Engineer: A tryptophan juts from a helix near the start of our target, an HPt domain-containing protein from Erythrobacteraceae. The binder is a nanobody, numbered sequentially rather than by an antibody scheme.

Target: MSADEEWLAPLRAKFAGRLTREVEALRTAWTRRDRETVIDRAHKLAGLAGMLGAPEVGEAALELEETARSGADYAGQLFQLIAAIERARS

Starting nanobody: QVQLQESGGGLVQAGGSLRLSCAASGRTSSIDIVGWFRKAPGKEREFVAAIILSFGLAYYADSVKGRFAFSRDNAKNTVYLQMNSLKPEDTAVYYCVALTGSGRRRPGPEWLSYWGQGTQVTVSS

Structure prediction before any mutation:
Amino acid sequence: MSADEEWLAPLRAKFAGRLTREVEALRTAWTRRDRETVIDRAHKLAGLAGMLGAPEVGEAALELEETARSGADYAGQLFQLIAAIERARS
Amino acid sequence: QVQLQESGGGLVQAGGSLRLSCAASGRTSSIDIVGWFRKAPGKEREFVAAIILSFGLAYYADSVKGRFAFSRDNAKNTVYLQMNSLKPEDTAVYYCVALTGSGRRRPGPEWLSYWGQGTQVTVSS
């Protein structure tokens, strides 16, 4: 394990603790039909989650971002991301 | 593809304050995490603090917790480290580091790191 991975561990813990708030934010944005917020939140997760120990979350976030940007119905990808977050937390 | 320039170091008496800047240029939108490390003569390089930019989530080493704080100016692509209640033990060259993730379509914890050249902080008794 590199020295960089050792100092990243506390950040990974903080990121994991934040994920509950991200689920709430995603559900709220979806309820409000706020596609732009869904895109923004998914984009942030996709860029970080692999590096911070949650690659499944990163993959699901990327799929959600791509689908939402396309203009397509994204409910399936949103709930897949939420499920990935729930698995990463347990 | 990311360049970092530290500034804000200098000489200060114990109990004083300094604000370090880490100014980024190049592909700055790809930066996910900014960290600070310090190196004092005769000691190994030491982690000081890091922040996850998109969420504003910061972590501080125990030796600086409560005394150092991040802030930023997104318009200038600059992250600041406010250093208060400085002690002689804080004397070091301070380096900022920027991390970019690569896990979008490829699973894994891979990242690239970019380091600044350092800024000297000297705290006199």

Analyst: That tryptophan is Trp7, and binder Phe37, Phe47, Ala50 and Leu99 gather around it. CDR2 reaches toward target Phe15 and Arg18, and CDR3 toward a row of glutamates. All structures and binding effects here are model predictions, not experimental findings.

Engineer: What does Ser54 to Gln do in the binder's CDR2?

Analyst: It ranks about the same and is not kept. Either side chain rests against target Lys44, so the longer amide finds no new partner.

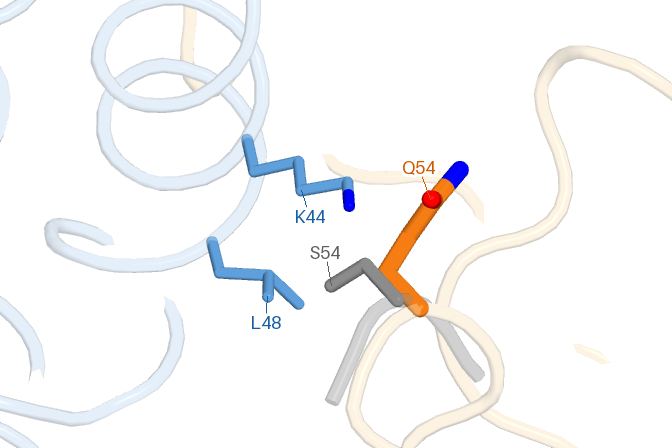
Ser54 to Gln near target Lys44 and Leu48, with the old side chain gray, the new one orange and target residues blue. In every panel, a dashed line is a polar contact in that particular model; some don't hold up in repeat predictions, and the text doesn't count them.

Engineer: And Pro107 to Ser, in CDR3?

Analyst: That is predicted to bind better and becomes the best design so far. Proline only lies against target Glu59, whereas serine hydrogen-bonds to it and also meets Gly58 and Leu62. Binder Arg105 trades its salt bridge to Glu66 for one to Glu59. A hydrogen-bond donor seems to suit this acidic surface.

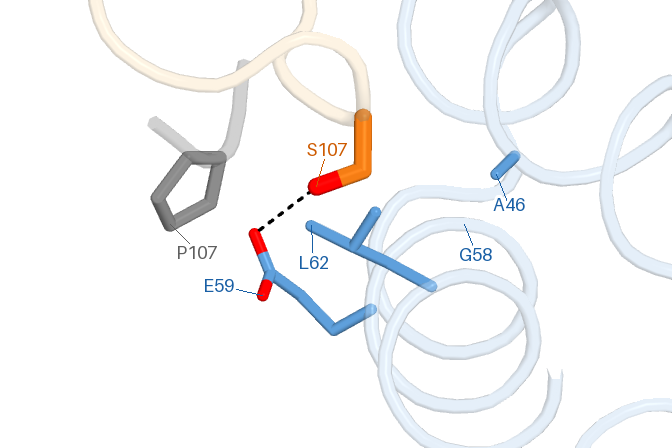
Pro107 to Ser by target Gly58, Glu59 and Leu62, with the old binder laid onto the new pose.

Engineer: How about Trp111 to Met, further along CDR3?

Analyst: It ranks worse. Methionine keeps target Leu8 and Met51 but loses Glu5. The loop's arginines also change partners, with Arg105 leaving target Glu59 and Arg106 giving up a hydrogen bond to the His43 backbone, so the cost may not be purely local.

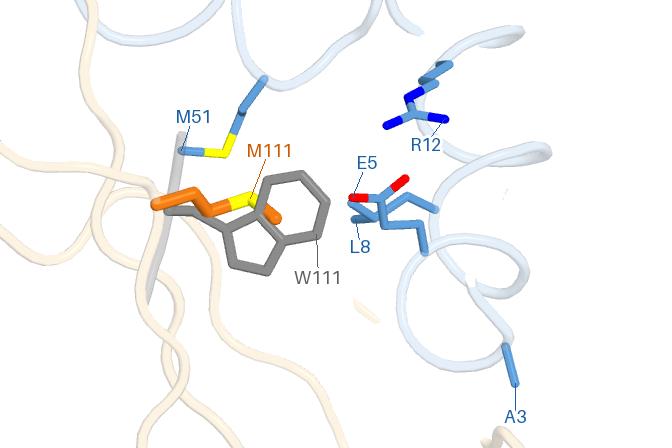
Trp111 to Met near target Glu5, Leu8 and Met51.

Engineer: Take Ser54 to Ala, Ala58 to Ile and Tyr59 to His in CDR2, plus Gly101 to Pro in CDR3.

Analyst: Together they give a predicted gain, and all carry forward. Ala54 stays on target Lys44, the Ile58 backbone hydrogen-bonds to Lys14, and His59 keeps Pro10 while letting go of Lys14. Pro101 settles against target Met51, which glycine only grazes. No single mutation can take the credit.

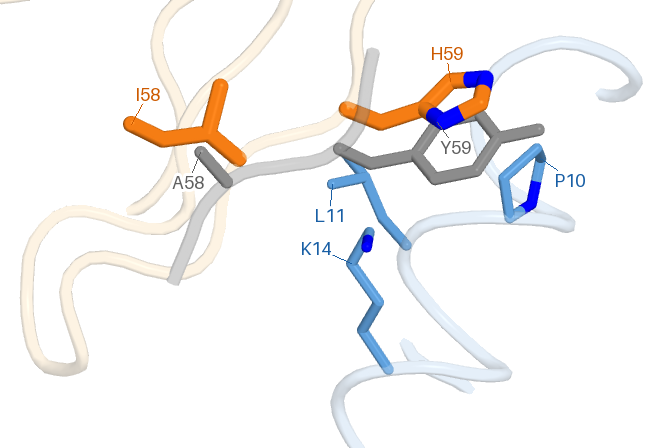
Tyr59 to His and Ala58 to Ile near target Pro10, Leu11 and Lys14.

Engineer: What about Pro109 to Ser, in CDR3?

Analyst: The prediction hardly moves, so proline stays. It only brushes target Gly50 and Met51, while serine hydrogen-bonds to the Gly50 backbone. Binder Pro101 loses Met51, though, and the changes may cancel.

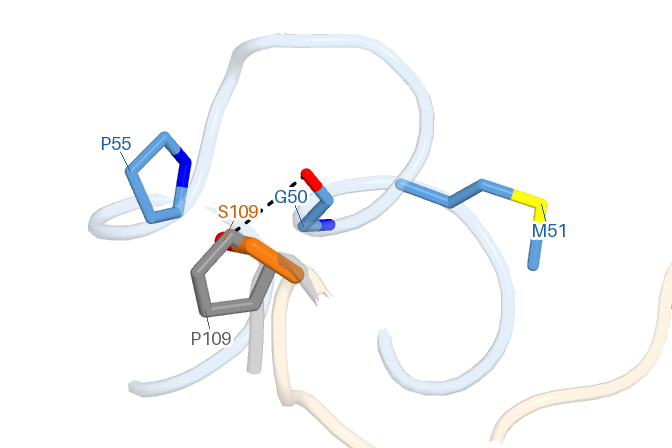
Pro109 to Ser near target Gly50, Met51 and Pro55.

Engineer: And Phe55 to Gln, in CDR2?

Analyst: A large predicted loss. The ring nestles among target Phe15, Arg18, Glu22 and Leu48; glutamine loses Phe15 and scarcely reaches the others. This pocket probably needs a broad nonpolar surface, which a flexible amide cannot supply.

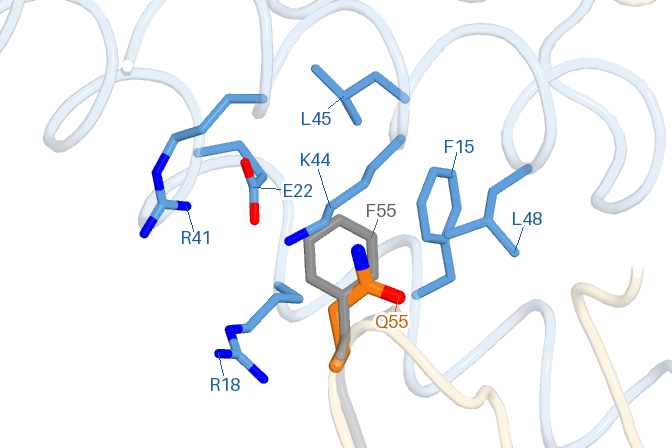
Phe55 to Gln among target Phe15, Arg18, Glu22 and Leu48.

Engineer: Does Pro101 to Ser change anything?

Analyst: It ranks about level, and proline is retained. Serine only skims target Gly47 and Met51, while binder Ala50 picks up Leu11 and His59 picks up Lys14. Proline's contact with Met51 appears dispensable.

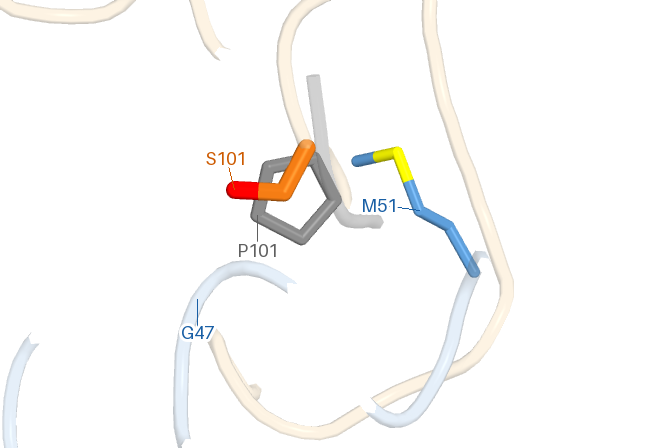
Pro101 to Ser near target Gly47 and Met51.

Engineer: Suppose we combine Ile52 to Leu, Ala54 to Pro, Phe55 to Glu and Arg106 to Tyr.

Analyst: That variant ranks far worse, and its placement is too uncertain to read new contacts. It alters the residue lying on target Leu11, Leu48 and Leu52, and removes the arginine that engages His43 and Glu65. It also replaces the Phe55 ring with an acid, where target Glu22 could repel it. That is a plausible cause, but the mutations cannot be separated.

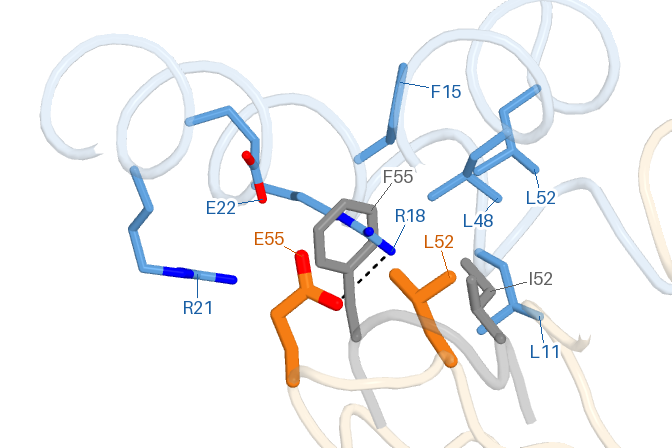
Phe55 to Glu and Ile52 to Leu near target Leu11, Phe15, Arg18, Glu22 and Leu48.

Engineer: What happens with just Arg106 to Ser, in CDR3?

Analyst: It is predicted to bind worse. Arginine hydrogen-bonds to target His43, including its backbone, and forms a salt bridge with Glu65. Serine merely brushes Ala46, apparently lacking the reach and charge for those partners.

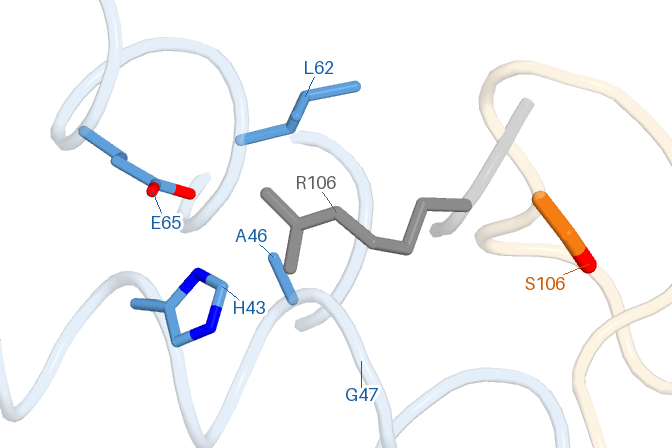
Arg106 to Ser near target His43, Ala46 and Glu65.

Engineer: Over in CDR1, how does Asp32 to Gly fare?

Analyst: It ranks better, making it the best design so far. Aspartate presses against target Leu48 and Met51, which glycine hardly touches. Removing a charge from that greasy surface probably spares the cost of stripping away its water. The predicted gain comes even though binder Ile58 loses its hydrogen bond to Lys14.

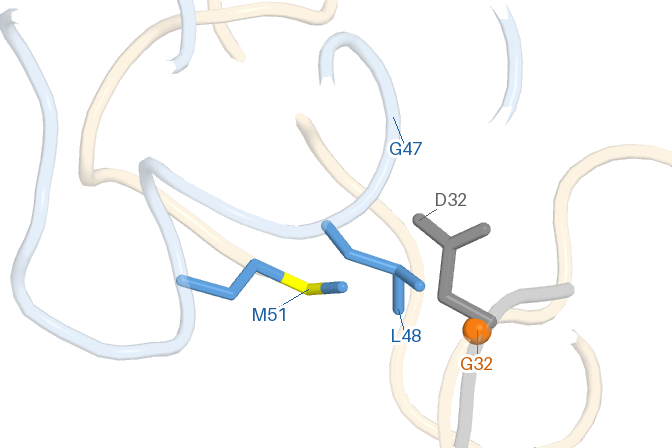
Asp32 to Gly near target Gly47, Leu48 and Met51.

Engineer: And Ala54 to Leu?

Analyst: A predicted loss. Leucine adds target Leu45 and Leu48 to the Lys44 contact, but binder Phe55 loses Leu48, and Arg105 loses Leu62 and Glu63. Since glutamine is tolerated in an earlier design, size alone is an unlikely explanation; leucine may compete with Phe55 for the same space.

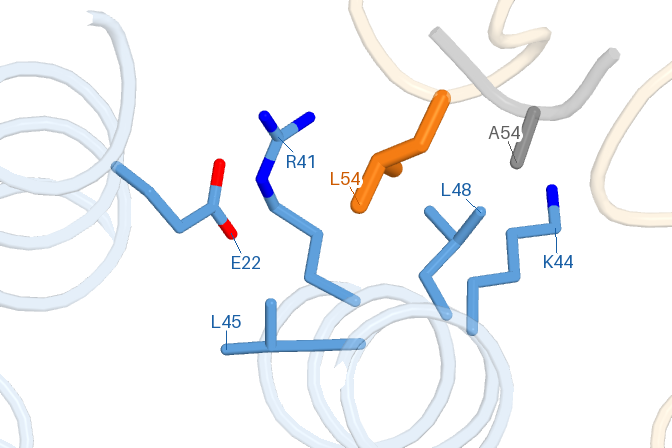
Ala54 to Leu near target Lys44, Leu45 and Leu48.

Engineer: What does Trp111 to Met do in the current design?

Analyst: Here it ranks about the same, and tryptophan stays. Both residues cover target Leu8 and Met51. Tryptophan now has no Glu5 contact to lose, and the arginines keep their partners, which may explain the different outcome.

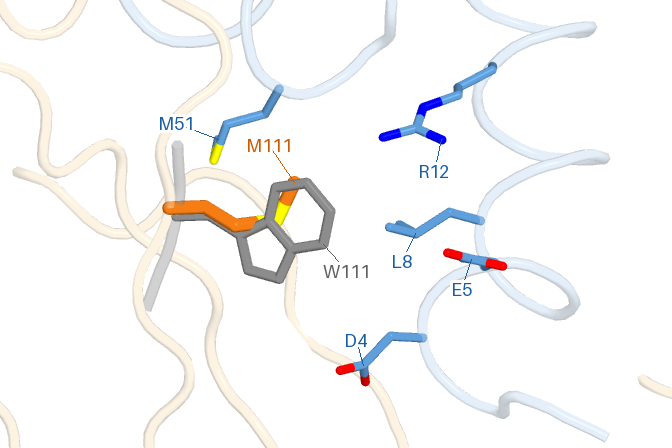
Trp111 to Met near target Glu5, Leu8 and Met51.

Engineer: Consider Ile52 to Val, with Leu99 to Ile, Arg105 to Val and Gly108 to Phe in CDR3.

Analyst: The combination is predicted to bind worse. Val52 keeps the same target leucines, Ile99 holds Trp7 but swaps Leu8 for Met51, and Phe108 finds no lasting partner. Val105 gives up salt bridges to target Glu59, Glu63 and Glu66, and binder Arg106 loses Glu65. Lost charge pairing is a likely contributor, though it is not isolated.

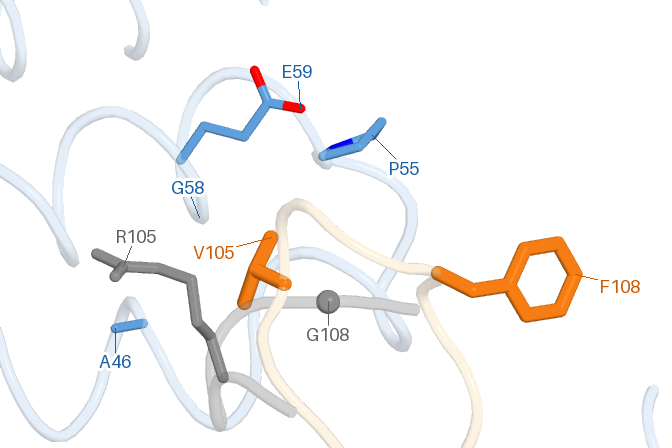
Arg105 to Val and Gly108 to Phe near target Ala46, Pro55, Gly58 and Glu59, with the old binder laid onto the new pose.

Engineer: How about Ala50 to Met, Leu57 to Tyr, Arg105 to Lys and Trp111 to Lys?

Analyst: They rank far worse together. Met50 contacts target Leu11 instead of Trp7, and Tyr57 keeps Lys14 but loses Arg18. Lys105, although positive, makes none of arginine's salt bridges, and Lys111 brings a charge toward nonpolar Leu8 and Met51. Any of these could contribute.

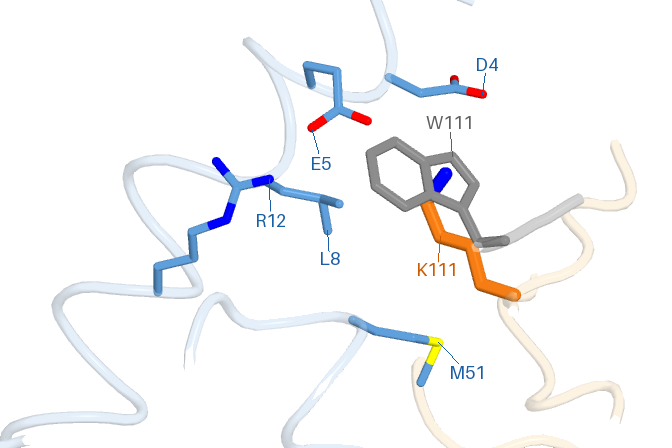
Trp111 to Lys near target Glu5, Leu8, Arg12 and Met51.

Engineer: And Gly56 to Asp, in CDR2?

Analyst: No real change is predicted, and glycine remains. Neither residue makes steady contact with the target, so the charge probably faces solvent.

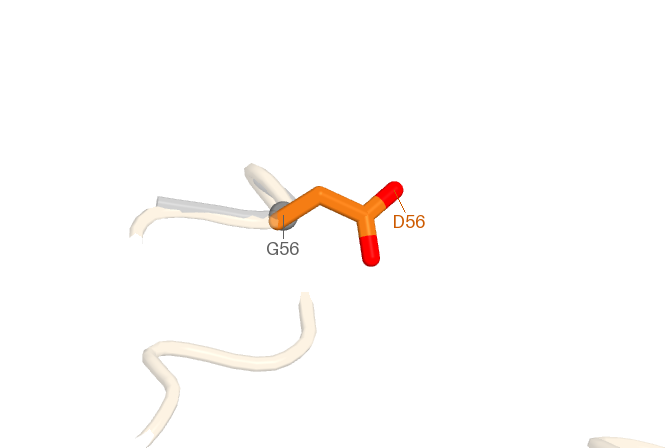
Gly56 to Asp, with no target residue close enough to be drawn.

Engineer: What about Ile33 to Thr in CDR1, with Val97 to Ile, Thr100 to Tyr and Arg106 to Asn in CDR3?

Analyst: The set brings a predicted loss. Thr33 keeps target Trp7 but loses Leu52, while Ile97 only grazes Trp7 and Tyr100 only grazes Met51. Asn106 drops His43 and Glu65, echoing the serine variant, although it may not be solely responsible.

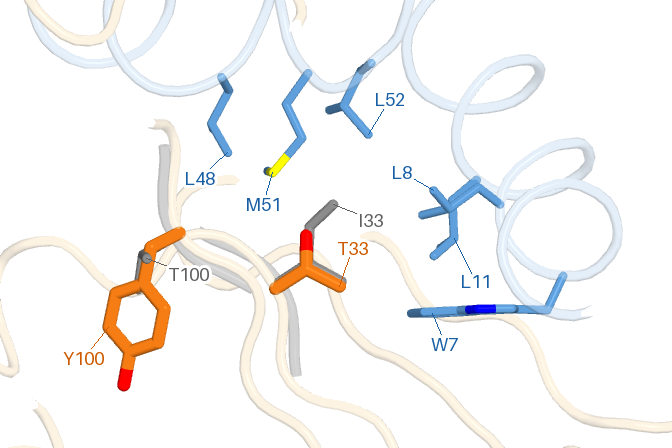
Ile33 to Thr and Thr100 to Tyr near target Trp7, Met51 and Leu52.

Engineer: What does Ala50 to Pro do in CDR2?

Analyst: It ranks worse. Proline keeps target Trp7 and adds Leu11, but binder Phe37 comes off Trp7. With its rigid ring and no backbone NH, proline may distort the strand that helps cradle the tryptophan.

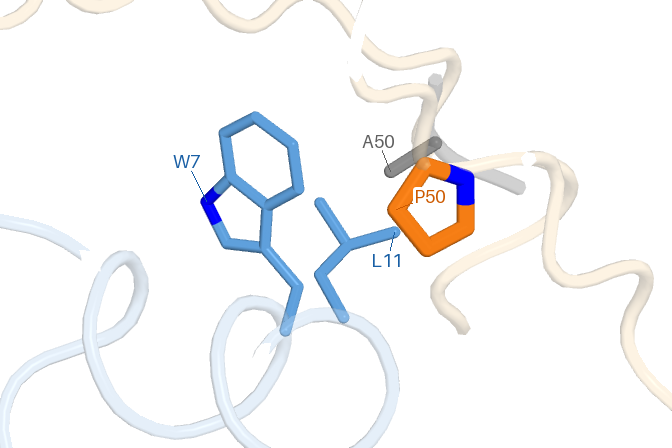
Ala50 to Pro near target Trp7 and Leu11.

Engineer: And Pro101 to Arg?

Analyst: That is predicted to bind worse. Arginine lies on target Gly47 instead of Met51, while binder Arg106 loses Glu65, Arg105 loses Leu62 and Ser107 loses Gly58. Since serine is tolerated here, the likelier problem is a long, charged side chain unsettling the loop.

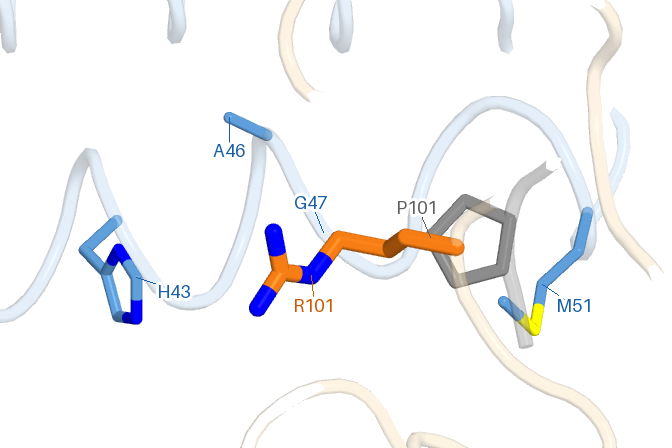
Pro101 to Arg near target His43, Gly47 and Met51.

Engineer: How does His59 to Trp fare in CDR2?

Analyst: It ranks far worse. Tryptophan keeps target Pro10 and Leu11 and adds Lys14, so the contacts do not explain the drop.

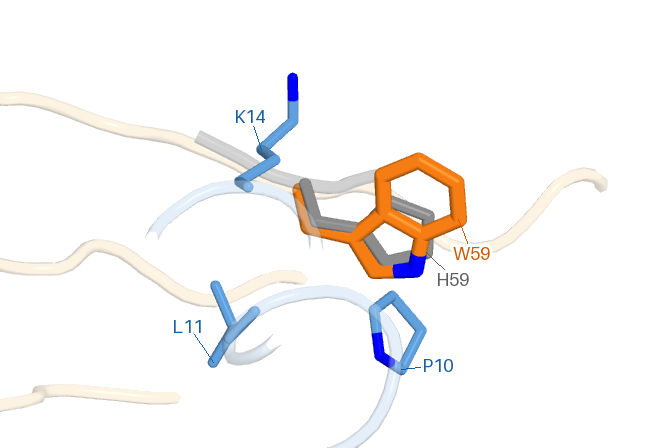
His59 to Trp near target Pro10, Leu11 and Lys14.

Engineer: Which design comes out best overall?

Analyst: The one carrying Asp32 to Gly, Ser54 to Ala, Ala58 to Ile, Tyr59 to His, Gly101 to Pro and Pro107 to Ser. It ranks far better than the start, with a confidently predicted interface.

Final nanobody: QVQLQESGGGLVQAGGSLRLSCAASGRTSSIGIVGWFRKAPGKEREFVAAIILAFGLIHYADSVKGRFAFSRDNAKNTVYLQMNSLKPEDTAVYYCVALTPSGRRRSGPEWLSYWGQGTQVTVSS

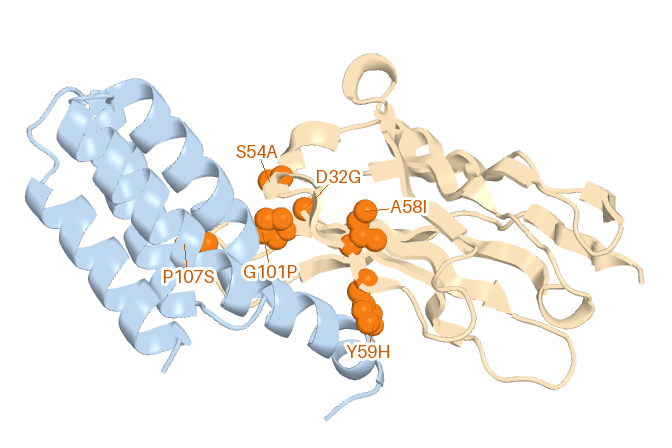
The final complex, with the target pale blue, the binder pale orange and side chains that differ from the start as orange spheres.

Engineer: So what does this target want from a binder?

Analyst: The predictions favor nonpolar cover for its greasy surface and polar partners for its glutamates. Binder Phe55 supplies an aromatic ring beside target Phe15, Arg18 and Leu48. Binder Ile33, Phe37, Phe47, Ala50 and Leu99 surround target Trp7, Ile52 covers nearby leucines, and a sizeable nonpolar residue at 111 lies on Leu8 and Met51.

On the acidic side, they favor binder Arg106 for target His43 and Glu65, and Ser107 as a donor to Glu59. Arg105 bridges Glu59, Glu63 and Glu66, though its evidence comes only from combined mutations.

They disfavor aspartate at binder position 32, a polar residue at 55, proline at 50, leucine at 54, tryptophan at 59 and arginine at 101. Several of those add contacts yet rank worse, so a new contact is worth judging by what it displaces.